Designing an antibody Fv against the J domain of DnaJ

The target is the J domain of the chaperone DnaJ from Zymomonas mobilis. The site is a loop and the helices on either side of it.

Target sequence: DYYSLLEVERTADDKTIKTSYRRLAMRYHPDRNPGDSDAEERFKAISEAYDCLKDPQKRAAYDRYG

Starting design: VH: QVQLQQSGAELVRPGASVTLSCKASGYTFEDLNIHWVKQTPVHGLEWIGTIDPETDKTAYNQKFKGKAILTAGKSSSTAYMELRSLTSEDSAVYYCTGATIGGDYWGQGTLVTVSA VL: DVVMTQTPLSLPVSLGDQASISCRSSQSVVDFMGDNRLHWYLQKPGQSPNLLIYKASIRESGVPDRFSGSGSGTDFTLKISRVEAEDLGVYFCSQAFKFPLTFGGGTKLEIK

Folding the sequences together gives this model.
Amino acid sequence: DYYSLLEVERTADDKTIKTSYRRLAMRYHPDRNPGDSDAEERFKAISEAYDCLKDPQKRAAYDRYG
Amino acid sequence: QVQLQQSGAELVRPGASVTLSCKASGYTFEDLNIHWVKQTPVHGLEWIGTIDPETDKTAYNQKFKGKAILTAGKSSSTAYMELRSLTSEDSAVYYCTGATIGGDYWGQGTLVTVSA
Amino acid sequence: DVVMTQTPLSLPVSLGDQASISCRSSQSVVDFMGDNRLHWYLQKPGQSPNLLIYKASIRESGVPDRFSGSGSGTDFTLKISRVEAEDLGVYFCSQAFKFPLTFGGGTKLEIK
């Protein structure tokens, strides 16, 4: 799920989520990981998770429906 | 300043193995993947493989699988490449390199000479 | 494998001339973010390669503005507007789009 992808608890506040996202995005960024399709896949997954969880409305919907 | 300091030149016999080192300084070692590149006059620059020092995951150019083994020591901030079953075709300059947004960093190169 | 083809292999110039080096890839090197994963390096005699241009067109810090990169997809060019003695050496392009990472064969820039 999105919380495990970002390595945070489901109860994490926005600051914790943002901090974890920034760390993971730097680790798996295509600039750091040239040619690595596994890193690309991971980067897309964490970006999708953060796009959802950073928006209060999307987060509330995600927490409801999965 | 980011530096990748490589071990010194090696003169080795055919059939032996050698381990080259690449010591990183000036950044957090786990933040960059370390790549290894072979340079010869005949084949130019050839990518050997990469290691993620945080996870020890590797990826290899198929041409070098079984020839090269990549490892990393977090406590020493050093990446290693073992070259096995050396032949004269392994004589080359070997570089380690790290990539970041806005720049690559290269070690100074290690000359390996395999002499019969 | 993505094959990188550089031309010319040797480029003799006079100081102050413009120089132009071509690099072509056997397939597109544009990644999912729209960036060209194509880089240019200069290897001066007795040295390791040094990055000049990354993502086809962005100069690395400290690289003079007489160096410029252009192109997209599969066809890329490095230009030097006024060649200086310190620019001599071998230029390589590389793709960082997919494993195995690959390099062009090199272009030796030398004085006539």

All structures and binding outcomes here are computed, not measured. Antibody residues are marked HC (heavy chain) or LC (light chain) and numbered sequentially along each chain; unmarked residues belong to the target. Each mutant is built on, and compared with, the best design so far.

1. Does HC L32D enhance binding? Prediction: No, it reduces binding. HC Leu32, in CDR-H1, only grazes the target's Arg32. An aspartate might seem a natural partner for arginine, but the mutant has no reliable pose, so contacts cannot explain the loss.

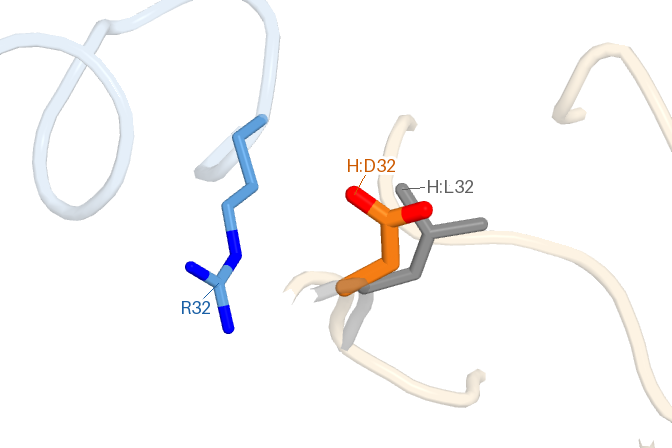
HC L32D overlaid on the earlier pose near Arg32, with the old side chain gray, the new one orange and target residues blue. Throughout, dashed lines are the polar contacts of just the one model drawn; the description keeps to bonds found in a majority of the models.

2. How does HC L32Y/LC A96L change binding? Prediction: It leaves binding about as is. The tyrosine packs against Arg32, and the CDR-L3 leucine adds contact with Pro34 while keeping the backbone hydrogen bond to Gly35. HC Ile101 loses touch with Asp31, which may offset these gains.

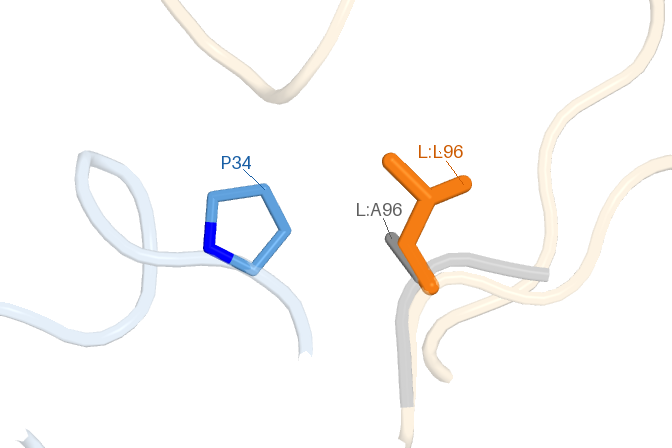
LC A96L beside Pro34.

3. Would LC R37L/F99S make a stronger or weaker binder? Prediction: Much weaker. LC Arg37, in CDR-L1, lies against Pro30 and forms a salt bridge with Asp31; LC Phe99, in CDR-L3, covers Gly35 and Asp36. Removing both the charge and the ring leaves no trustworthy pose, and their effects cannot be separated here.

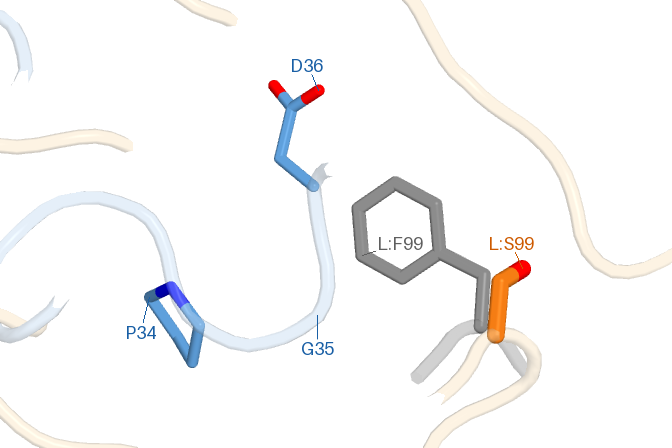
LC F99S overlaid on the earlier pose, with Pro34, Gly35 and Asp36.

4. True or false: HC N33T/LC F99H favors binding. Prediction: True. In CDR-H1, a hydrogen bond to the target's Asn33 gives way to one from threonine to the Arg32 backbone. The histidine keeps phenylalanine's contacts and adds a hydrogen bond to the Pro34 backbone. Elsewhere, HC His35 meets Pro34, HC Ala99 meets Arg32, and HC Lys57 pairs with Asp36. Either mutation could be responsible, and both are carried forward.

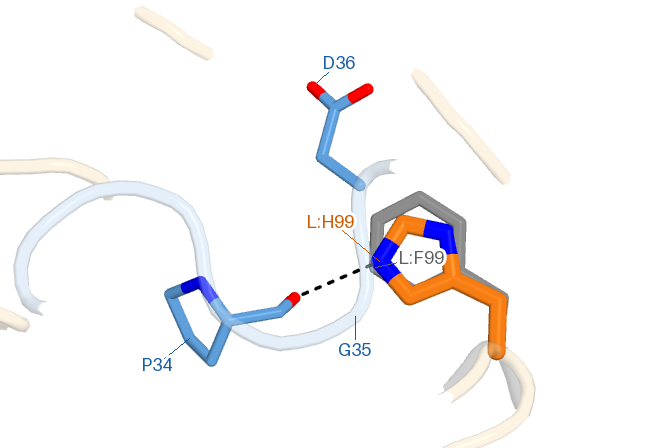
LC F99H with Pro34, Gly35 and Asp36.

5. Does HC T33I improve binding? Prediction: No, it weakens it. Isoleucine packs against Arg32 but has no hydroxyl to bond with its backbone, and the contacts of HC Ala99 with Arg32 and LC Tyr54 with Asp31 disappear. A small polar side chain seems to suit this spot.

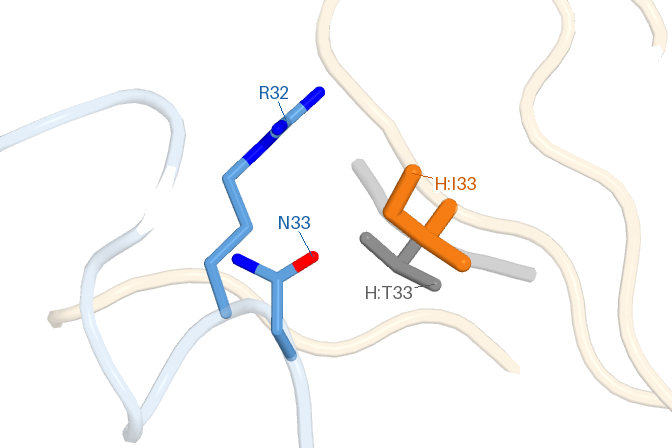
HC T33I with the target's Arg32 and Asn33.

6. What does HC G102V do to binding? Prediction: It erodes binding. This CDR-H3 glycine hydrogen-bonds to Asp31 through its backbone. Valine makes no lasting contact, and HC Ala99 and LC Tyr54 again lose their hold on Arg32 and Asp31. A branched side chain probably obstructs the close approach.

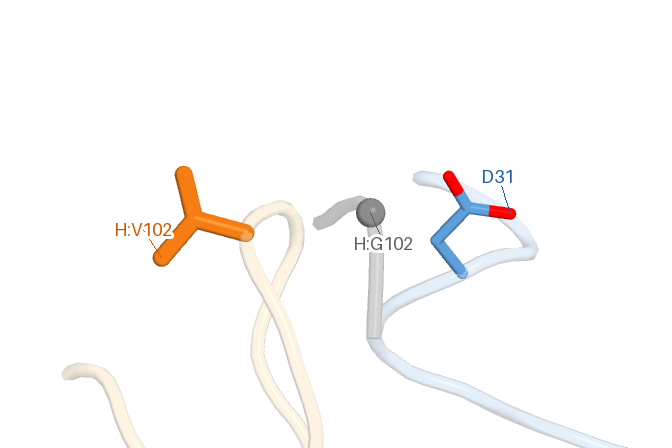
HC G102V near Asp31.

7. With HC D52I/LC F32M, is the binder stronger or weaker? Prediction: Weaker. CDR-H2 loses the salt bridge from HC Asp52 to Arg27. In CDR-L1, LC Phe32 spans Pro30, Glu40, Phe43 and Lys44, whereas methionine gives up Pro30 and Phe43, picking up Glu41 and a backbone hydrogen bond to Glu40. LC Asp31 also comes near the like-charged Glu40. Any of these changes may contribute.

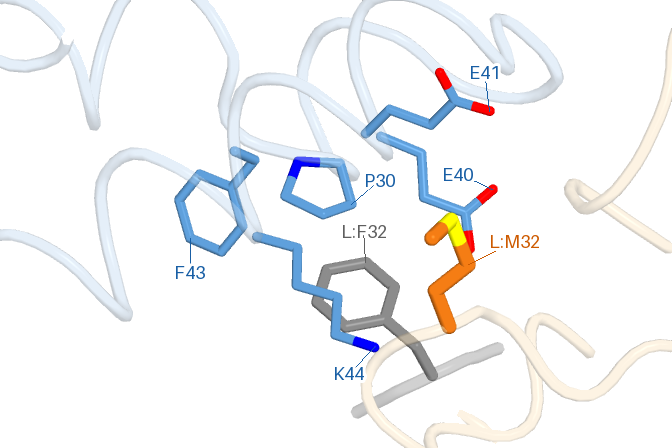
LC F32M with Pro30, Glu40, Glu41, Phe43 and Lys44.

8. True or false: LC K55Y favors binding. Prediction: False; binding is essentially unaffected. In CDR-L2, a salt bridge to Asp31 becomes a hydrogen bond, while LC Arg37 gains a bond to the Pro30 backbone and some packing is lost elsewhere. A neutral donor appears sufficient here.

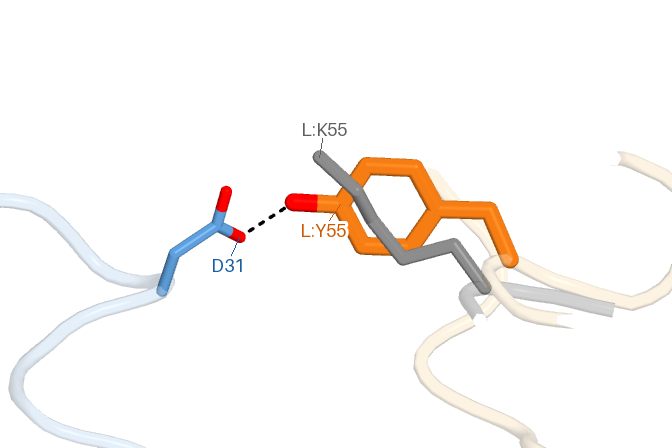
LC K55Y beside Asp31.

9. Does LC R37L on its own enhance binding? Prediction: No, it reduces binding. Leucine keeps neither the packing on Pro30 nor the salt bridge to Asp31. Arginine's reach and charge probably both matter, and their loss may explain part of mutant 3's result.

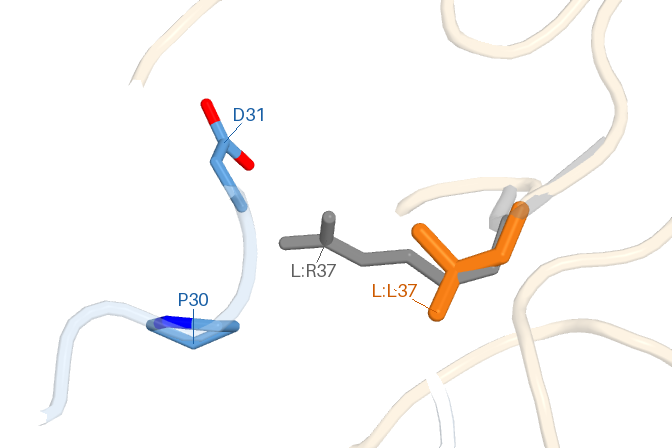
LC R37L with Pro30 and Asp31.

10. Briefly, how does HC A99Q affect binding? Prediction: It changes little. This CDR-H3 alanine touches Arg32 and Pro34. Glutamine keeps Pro34 and hydrogen-bonds to the Asp31 backbone, but bonds elsewhere to Arg32, Gly35 and Asp38 are lost, perhaps cancelling the benefit.

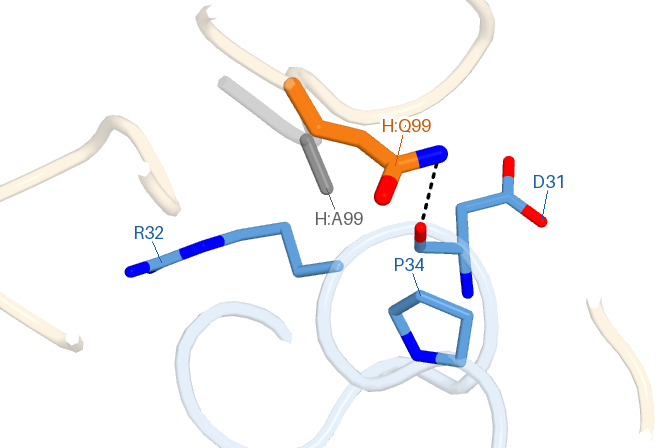
HC A99Q with Asp31, Arg32 and Pro34.

11. Would you call the LC F32Y mutant a stronger or weaker binder? Prediction: Weaker. Tyrosine retains Glu40 and Lys44 but, like methionine, loses Pro30 and Phe43. Its hydroxyl is probably a poor match for that nonpolar patch.

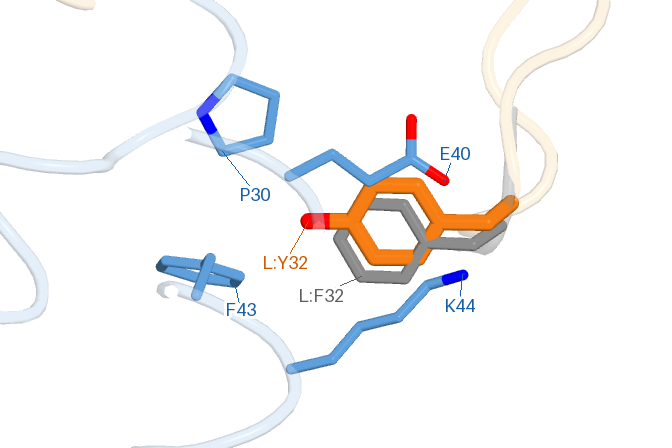
LC F32Y with Pro30, Glu40, Phe43 and Lys44.

12. True or false: LC F32H/R37Y favors binding. Prediction: False; it disfavors binding. Histidine hydrogen-bonds to Glu40 but also leaves Pro30 and Phe43. Tyrosine packs against Pro30 and Asp31, with a hydrogen bond in place of arginine's salt bridge. Either exchange could account for the decline.

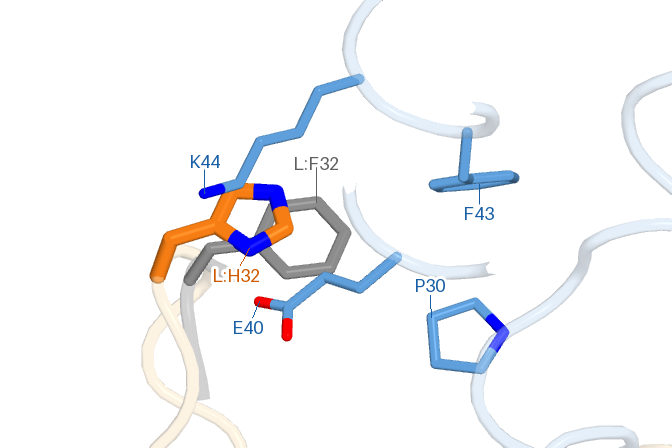
LC F32H with Pro30, Glu40, Phe43 and Lys44.

13. Does LC Y54F strengthen binding? Prediction: Yes, it does. This framework ring rests against Asp31 with or without its hydroxyl, and the only other change is that HC Ile101 stops touching Asp31. The contacts do not explain the gain. The mutation is carried forward.

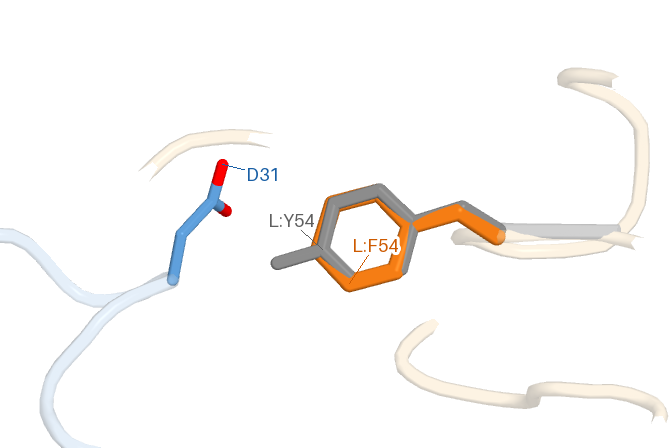
LC Y54F beside Asp31.

14. How does HC H35M change binding? Prediction: It erodes binding severely. HC His35, in CDR-H1, packs against Pro34, and with methionine no dependable pose emerges. A rigid ring may support the proline in a way that a flexible chain cannot.

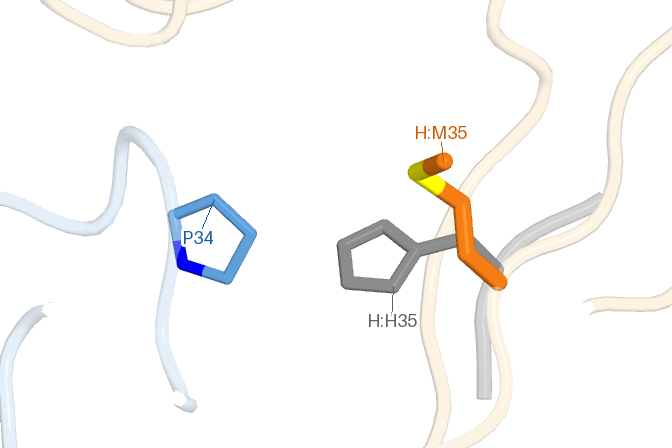
HC H35M overlaid on the earlier pose near Pro34.

15. If HC E30D is made, is the result stronger or weaker? Prediction: Stronger. Either acid at this CDR-H1 position hydrogen-bonds to Arg32 through its backbone, and HC Thr33 actually loses a hydrogen bond to Arg32. The benefit of the shorter side chain is not evident from these contacts. This mutation is kept too.

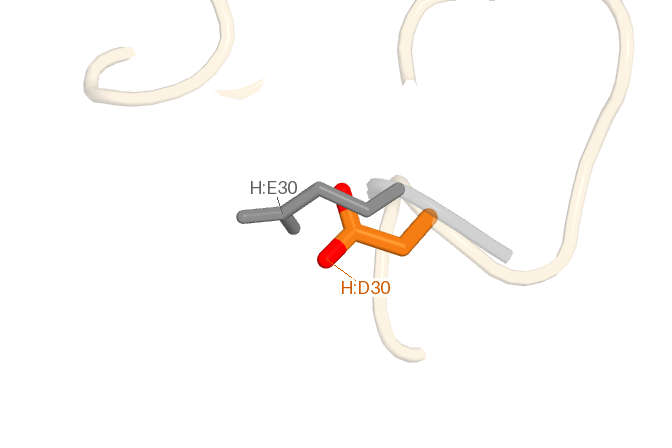
Close-up of HC E30D, with no target residue near enough to be drawn.

16. True or false: LC H99Q favors binding. Prediction: False; binding stays about the same. Glutamine preserves the hydrogen bonds to the Pro34 and Gly35 backbone, giving up only the packing on Asp36. That suggests a well-placed donor can stand in for the ring.

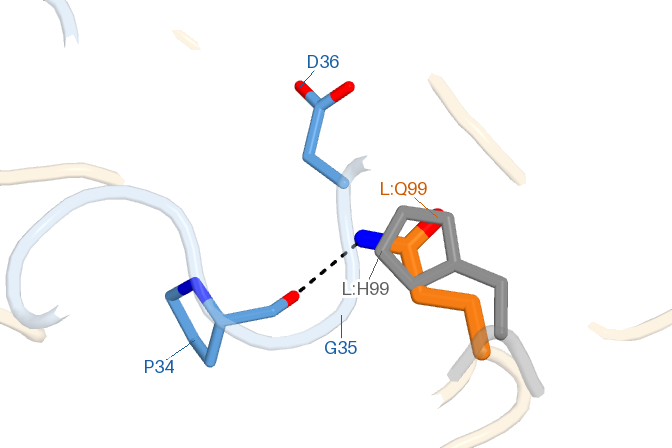
LC H99Q with Pro34, Gly35 and Asp36.

17. Does HC G102A/LC L101H enhance binding? Prediction: No, it reduces binding. The CDR-L3 histidine keeps leucine's contact with Pro34 and adds a hydrogen bond to its backbone, but LC His99 loses its bond to Gly35. Alanine, like valine earlier, loses glycine's bond to Asp31. That makes it a plausible cause, though the pair does not isolate it.

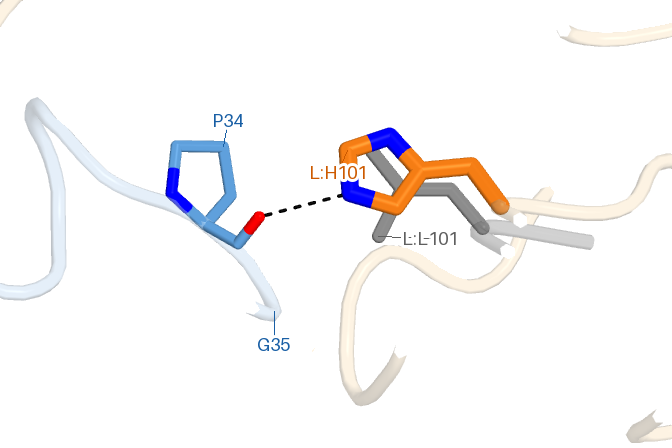
LC L101H with Pro34 and Gly35.

18. What effect does HC K57R/A99G have on binding? Prediction: It weakens binding greatly. HC Lys57, in CDR-H2, forms salt bridges with Asp36 and Asp38; arginine keeps only the first and hydrogen-bonds to Asn33. Glycine loses alanine's packing on Arg32 and Pro34, while HC Thr33 slips off Arg32 and HC Ile101 trades Met26 and His29 for Asp31. The fit seems to loosen broadly, and either mutation may be behind it.

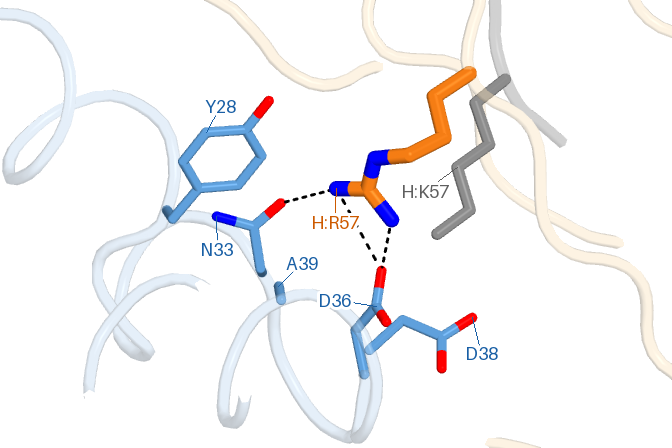
HC K57R with Tyr28, Asn33, Asp36, Asp38 and Ala39.

The best design overall is mutant 15, carrying HC E30D/N33T and LC Y54F/F99H. It is predicted to bind far better than the starting design, with moderate confidence in the modelled interface.

Final design: VH: QVQLQQSGAELVRPGASVTLSCKASGYTFDDLTIHWVKQTPVHGLEWIGTIDPETDKTAYNQKFKGKAILTAGKSSSTAYMELRSLTSEDSAVYYCTGATIGGDYWGQGTLVTVSA VL: DVVMTQTPLSLPVSLGDQASISCRSSQSVVDFMGDNRLHWYLQKPGQSPNLLIFKASIRESGVPDRFSGSGSGTDFTLKISRVEAEDLGVYFCSQAFKHPLTFGGGTKLEIK

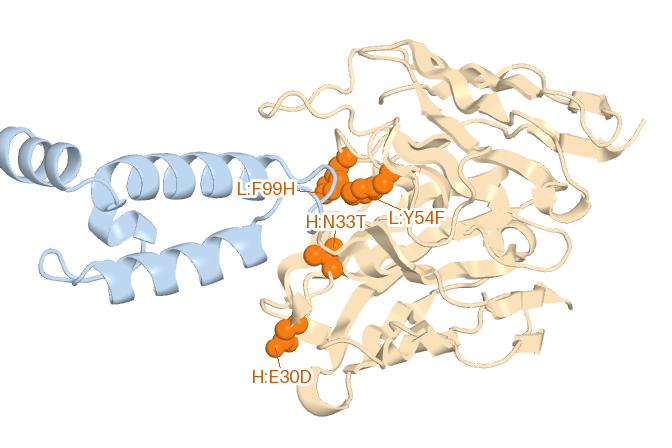
The final complex, with the target pale blue, the binder pale orange and side chains that differ from the start as orange spheres.

What does this target want from a binder? The predictions favor a close fit around the loop from Pro30 to Asp36. Asp31 takes a positive charge from LC Arg37, a donor such as lysine or tyrosine at LC 55, phenylalanine at LC 54 and the backbone of HC Gly102. Arg32 is held by the backbone of HC Asp30, the small polar HC Thr33 and the acidic HC Asp52. Pro34 sits against HC His35, HC Ala99 and LC Leu101, with histidine or glutamine at LC 99 bonding to its backbone.

Around that core, the predictions favor a nonpolar ring at LC 32 for Pro30 and Phe43. HC Ile101 covers Met26 and His29, and complementary charges line the edges: HC Glu54 for Arg27, and HC Lys57 for Asp36 and Asp38.

They argue against a side chain at HC 102, a polar ring at LC 32, aspartate at HC 32, and hydrophobic replacements for HC Thr33, HC His35 or LC Arg37. Extra contacts alone do not reliably improve predicted binding, especially when they displace existing ones.